Biochemist: The target is a bacterial antibiotic biosynthesis monooxygenase.

Target sequence: MSQIAIIVEFQLEPGKQAQFEKLIRAHAERSLKEEKGCLRFEVLQAIDSDGSLIADCIWLTELYESAEAVKEHEDSPRMPILGEAIGSLVANKRLIKAAII

Starting nanobody, numbered sequentially like the target: EVQLVESGGGLVQAGGSLRLSCVASGIDIDDDFMAWYRQPPGNERDWVATIDGSDTDYADSVKGRFTVSRDNAKNTLYLQMNSLEPEDTATYYCWDYEEMIWGQGTLVTVSS

Predicted starting complex, target first:
């Protein structure tokens, strides 16, 4: 019954951030609207310690009510289709999954 | 059933032009977030152009040469491709965000 956080760091290909943001904001909004177990989904522009923007680096922070809710999100038919739409926009991806304690 | 069907692909010489069509059925595409992608042989799908309502945006490699548009009366999305280069050779796909679907694709081959 632990809530699950997911944190994703995307490094984007040059010139791709506008398209990526449009896709991922729409995905975030739809996840929050349609998935009862999705409690929070934020799209973040990376910044350095001085508050300056770090170009081409976008983070997601997601919170799910349970591991079961994460599985429902990950198994959504939308996920592979979104993956195809963002694939060439992303140079690197790092995903962390963690339980709230 | 919702479908997107692309057409207008073919063989064209470098410097030439083609217009691709994507006919939608089962939905109205008015103001939908839609895009054109392309898949060069042996590579992943790569973004080409987006239309969202009246806003358009393009990948750097096609800016100034390609134009995305839509005709609501014909429920059709278009991609006008000018000044074609061999690097534009790919299967071109229409995509609709709301329905989360791709079309079947239309092949464009640009010969030198």
């Amino acid at each position: 019954m632990s809530q699950i956080a997911i944190i994703v760091e995307f490094q984007l290909e040059p010139g791709k951030q506008a398209q990526f943001e449009k896709l991922i904001r729409a995905h975030a909004e739809r996840s929050l609207k349609e998935e009862k177990g999705c409690l929070r989904f934020e799209v973040l522009q990376a910044i350095d310690s001085d508050g300056s923007l770090i170009a081409d680096c976008i983070w997601l922070t997601e919170l799910y009510e349970s591991a079961e809710a994460v599985k429902e999100h990950e198994d959504s038919p939308r996920m592979p289709i979104l993956g195809e739409a963002i694939g060439s926009l992303v140079a690197n991806k790092r995903l962390i999954k963690a339980a709230i304690i | 059933e919702v479908q997107l069907v692309e057409s207008g692909g073919g063989l064209v010489q470098a410097g030439g032009s083609l217009r691709l069509s994507c006919v939608a059925s089962g939905i109205d595409i008015d103001d939908d977030f839609m895009a054109w992608y392309r898949q060069p042989p042996g590579n992943e799908r790569d973004w080409v152009a987006t239309i969202d309502g009246s806003d358009t945006d393009y990948a750097d490699s096609v800016k100034g040469r390609f134009t995305v548009s839509r005709d609501n009366a014909k429920n059709t999305l278009y991609l006008q491709m000018n000044s074609l280069e061999p690097e534009d050779t790919a299967t071109y796909y229409c995509w609709d965000y709301e329905e989360m679907i791709w079309g079947q694709g239309t092949l464009v081959t640009v010969s030198s």

Structural biologist: Every structure and every effect on binding here is a computational prediction, not a measurement.

Biochemist: What does D52→S do in the binder's CDR2?

Structural biologist: It is predicted to weaken binding greatly. D52 forms a salt bridge with target K22, which serine cannot make. The variant has no reliable placement on the target, though, so the cause is uncertain.

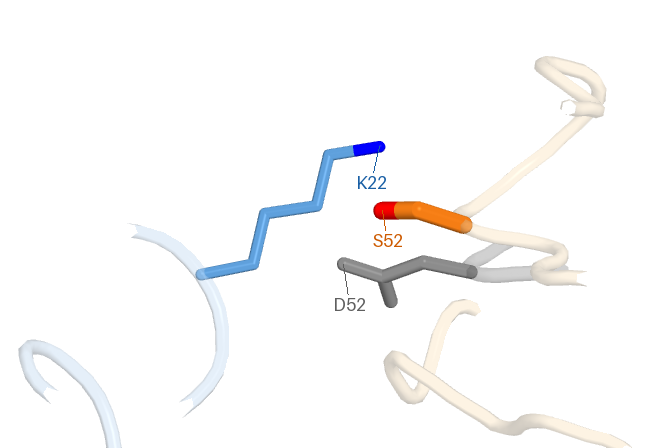
D52→S near target K22, with the old side chain gray, the new one orange and target residues blue. Dashes in these pictures mark polar contacts in a single prediction; the description keeps to bonds found in a majority of the models.

Biochemist: And Y97→R, in CDR3?

Structural biologist: Computed binding falls sharply. The tyrosine rests on target A26 and hydrogen-bonds to the backbone of A26 and H27. With arginine, the binder sits differently, pairing the new charge with target D75 but bringing it near the target's positive K71.

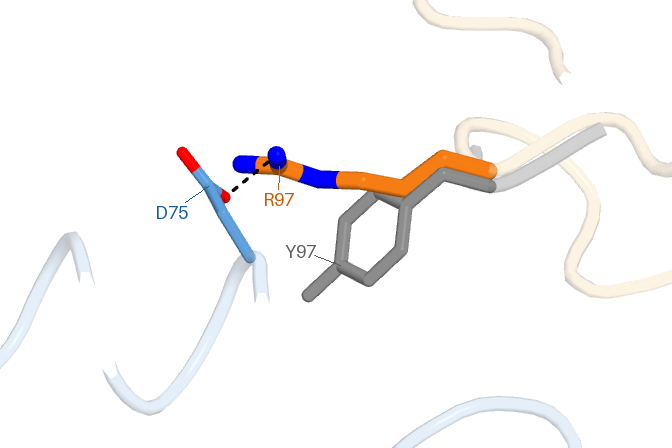
Y97→R near target D75, with the old binder laid onto the new pose.

Biochemist: What about M100→I in the same loop?

Structural biologist: It is predicted to be strongly deleterious. Methionine lies against target R78, I81 and L82, while the variant finds no convincing pose. Perhaps this helical surface suits a flexible chain better than a branched one.

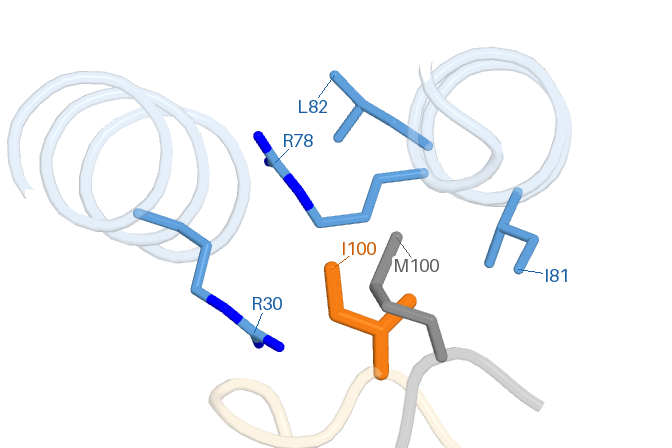
M100→I with target R30, R78, I81 and L82.

Biochemist: How does W95→F, also in CDR3, fare?

Structural biologist: Computed binding goes up, and this becomes the baseline. Tryptophan touches target L23 and A85, whereas phenylalanine touches I81 and A85, and binder Y97 now reaches L23. The smaller ring may fit this nonpolar patch better, although binder W102 loses its hydrogen bond to target E84.

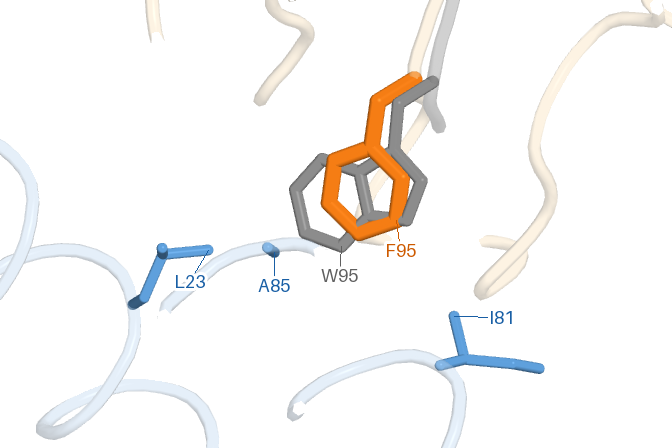
W95→F among target L23, I81 and A85.

Biochemist: What happens with F33→R in CDR1?

Structural biologist: Predicted binding is much weaker. Arginine trades the ring's packing against target K22 and L23 for a salt bridge to E29, and binder D46 loses its bridge to target K16. The new ion pair seems a poor substitute for aromatic packing.

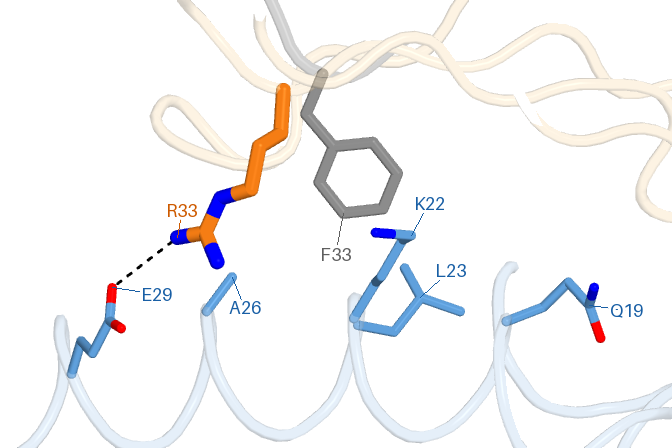
F33→R with target K22, L23 and E29.

Biochemist: And F33→S + D57→R, across CDR1 and CDR2?

Structural biologist: The pair is predicted to weaken binding. Serine touches and hydrogen-bonds to target K22 but gives up L23, while position 57 only grazes the target before and after. Losing the ring may matter, but the two effects cannot be separated.

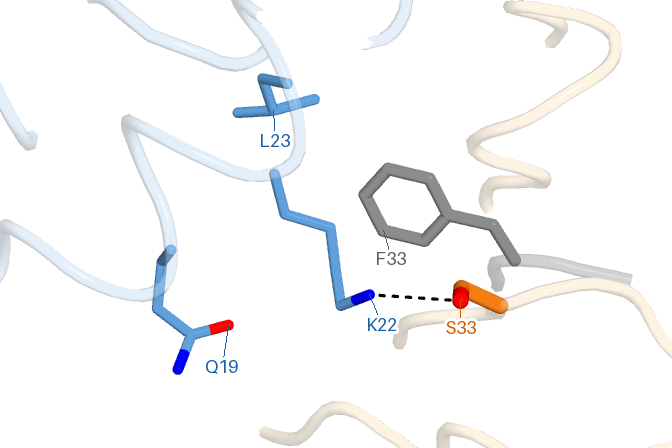
F33→S beside target Q19, K22 and L23.

Biochemist: What about D30→E + F95→W, a CDR1 edit with tryptophan restored?

Structural biologist: Computed binding goes down. Neither acid at binder position 30 makes a lasting contact. Tryptophan swaps target I81 for L23, which binder Y97 no longer touches. That reverses the earlier gain, so position 95 is the likelier cause.

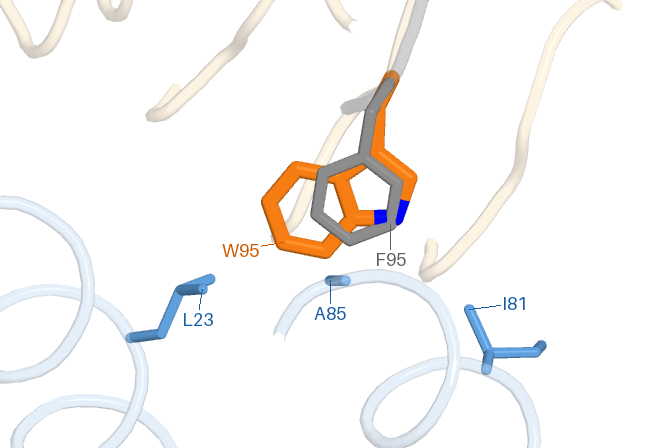
F95→W among target L23, I81 and A85.

Biochemist: How does CDR3 take Y97→W + M100→Y?

Structural biologist: Together they are predicted to be highly deleterious. Tryptophan reaches target L23, L82 and A85 but drops the tyrosine's backbone hydrogen bonds. Binder Y100 gains target R30 and a hydrogen bond to H27 while leaving L82. Binder Y37 and W47 lose their hydrogen bonds to target Q19, suggesting that the added bulk disturbs the framework's fit.

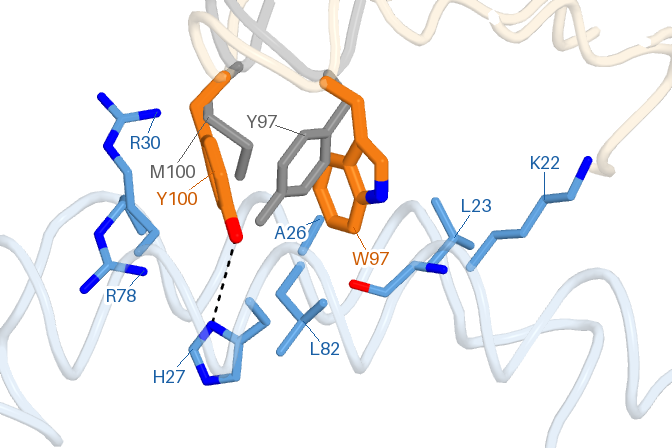
Y97→W + M100→Y with target L23, A26, H27, R30, R78 and L82.

Biochemist: And Y97→I?

Structural biologist: It is predicted to strengthen binding, and it joins F95 in the baseline. Isoleucine gives up target A26 and the backbone hydrogen bonds, settling against K22 and L23, while binder F95 also gains L23. A compact hydrophobic side chain may let the two binder residues share this patch.

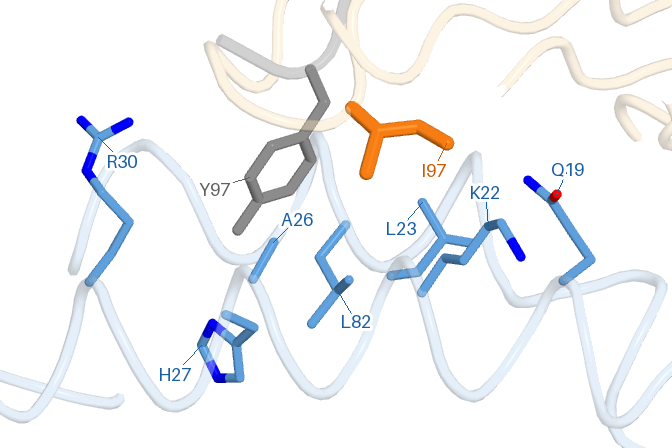
Y97→I with target K22, L23, A26 and H27.

Biochemist: What does a round with T50→E + M100→L, in CDR2 and CDR3, give?

Structural biologist: A large drop in computed binding. Threonine hydrogen-bonds to target Q19 and leans on K22, whereas glutamate only brushes Q19. Leucine touches target R78 and I81 but misses L82. Binder Y37 and W47 also lose their Q19 bonds, and either edit could be responsible.

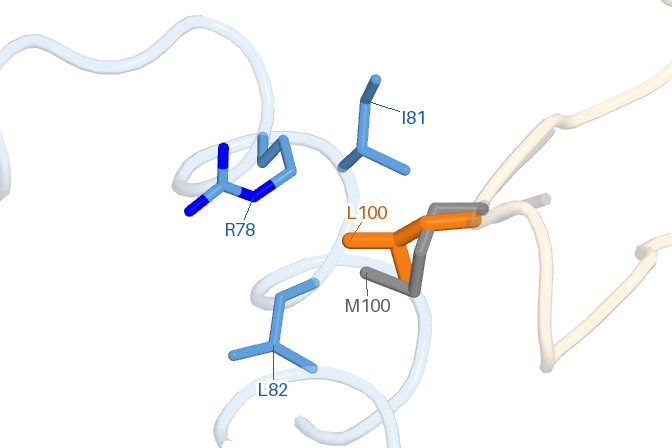
M100→L beside target R78, I81 and L82.

Biochemist: And T50→D alone?

Structural biologist: It is predicted to be deleterious. Binder D50 and D57 form salt bridges with target K22 as binder D52 loses its own. Positions 50 and 37 stop hydrogen-bonding to target Q19, so threonine's small, neutral hydroxyl appears more useful than extra charge.

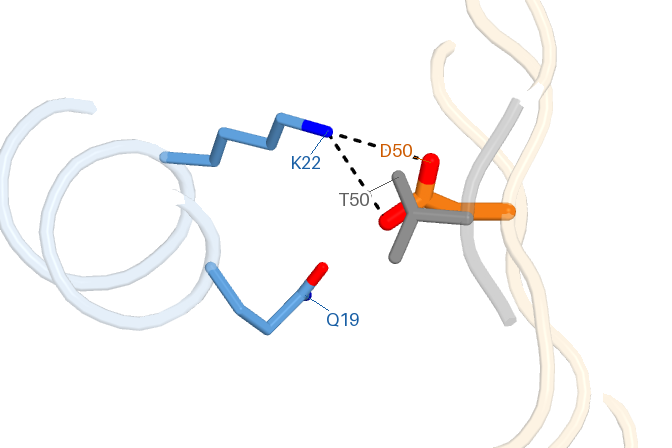
T50→D near target Q19 and K22.

Biochemist: What about A35→L in CDR1?

Structural biologist: Computed binding drops steeply. Alanine hardly reaches target Q19, and leucine merely skims Q19 and L23. Binder Y37 loses its Q19 bond and binder T50 comes off target K22, so the larger side chain may crowd its neighbors.

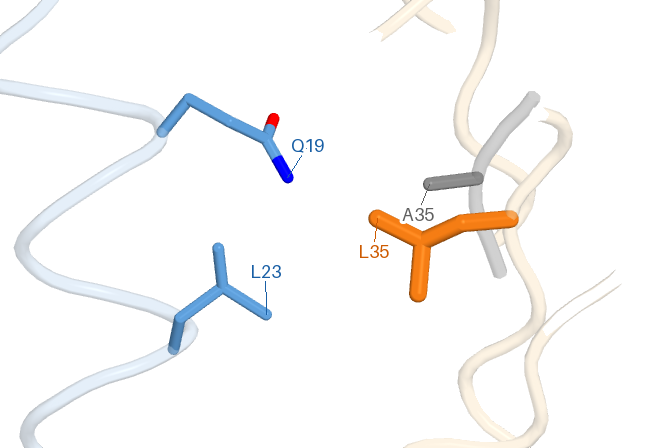
A35→L near target Q19 and L23.

Biochemist: How does F95→L + E99→D do in CDR3?

Structural biologist: This round is predicted to weaken binding. Aspartate turns a glancing contact with target R30 into a salt bridge, but leucine scarcely reaches target L23, I81 and A85, which phenylalanine covers. The lost packing plausibly outweighs the bridge, though neither edit appears alone.

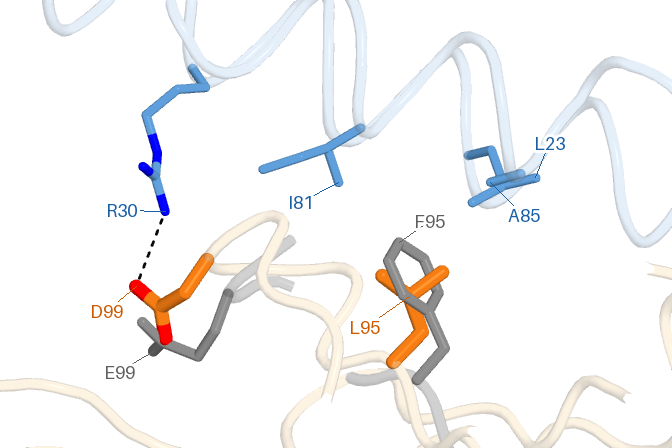
F95→L + E99→D with target L23, R30, I81 and A85.

Biochemist: And D52→E?

Structural biologist: It is predicted to be neutral, so the baseline stays. The longer acid loses the salt bridge to target K22 and keeps only a faint contact, suggesting that this bridge is dispensable here.

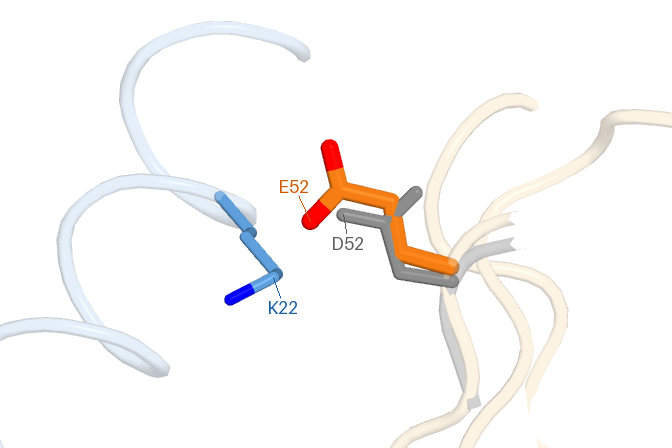
D52→E beside target K22.

Biochemist: What about F33→Y + D52→R?

Structural biologist: The pair is predicted to be beneficial, and both edits enter the baseline. Tyrosine keeps a ring against target K22, while arginine gives up the salt bridge and has no stable partner. These contacts do not explain the gain, and neither edit can take sole credit.

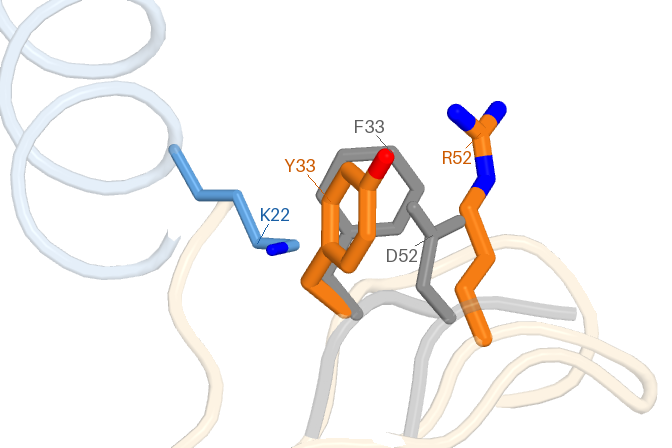
F33→Y + D52→R with target K22.

Biochemist: And Y33→D + M100→D?

Structural biologist: Computed binding goes far down, and the baseline stands. Tyrosine rests on target K22 and methionine on R78, I81 and L82, but the variant cannot be placed with confidence. Short, charged side chains probably cannot replace that packing, even near positive residues.

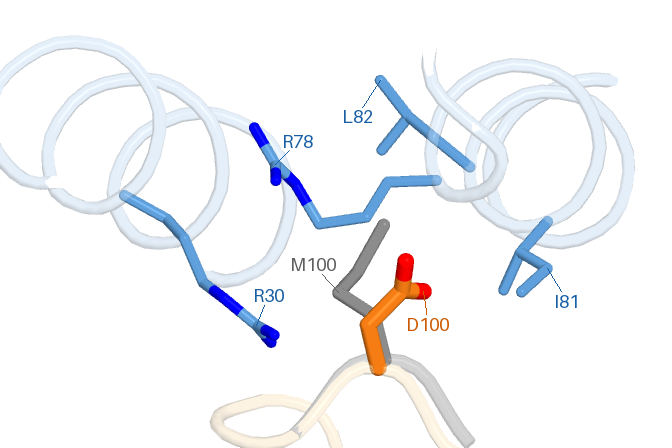
M100→D with target R30, R78, I81 and L82, the variant laid onto the earlier design's pose.

Biochemist: Which design is best overall?

Structural biologist: The one carrying F33→Y + D52→R + W95→F + Y97→I. Its interface is confidently modelled, and its predicted binding is far stronger than the starting design's.

Final sequence: EVQLVESGGGLVQAGGSLRLSCVASGIDIDDDYMAWYRQPPGNERDWVATIRGSDTDYADSVKGRFTVSRDNAKNTLYLQMNSLEPEDTATYYCFDIEEMIWGQGTLVTVSS

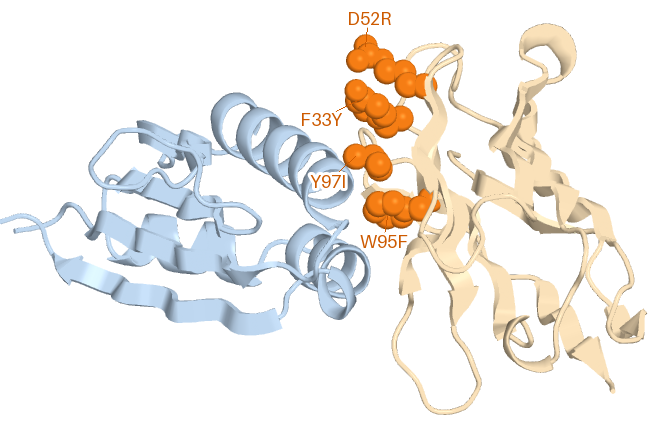
The final complex, with the target pale blue, the binder pale orange and side chains that differ from the start as orange spheres.

Biochemist: So what does this target want from a binder?

Structural biologist: The predictions favor well-sized hydrophobic side chains against its helices: phenylalanine at binder position 95 on target L23, I81 and A85, isoleucine at 97 on K22 and L23, an aromatic ring at 33 on K22, and methionine at 100 on R78, I81 and L82.

Around these, they favor keeping the hydrogen bonds from binder Y37, W47 and T50 to target Q19. Binder residues 44 to 46 and W102 cover target E84, A85 and S88, although no edit probes them.

They disfavor designs with extra bulk at 35, acids at 50, arginine at 97, a missing ring at 33 or 95, or a replacement for M100. A new salt bridge is a poor guide here, since several come with lost packing or hydrogen bonds and weaker computed binding.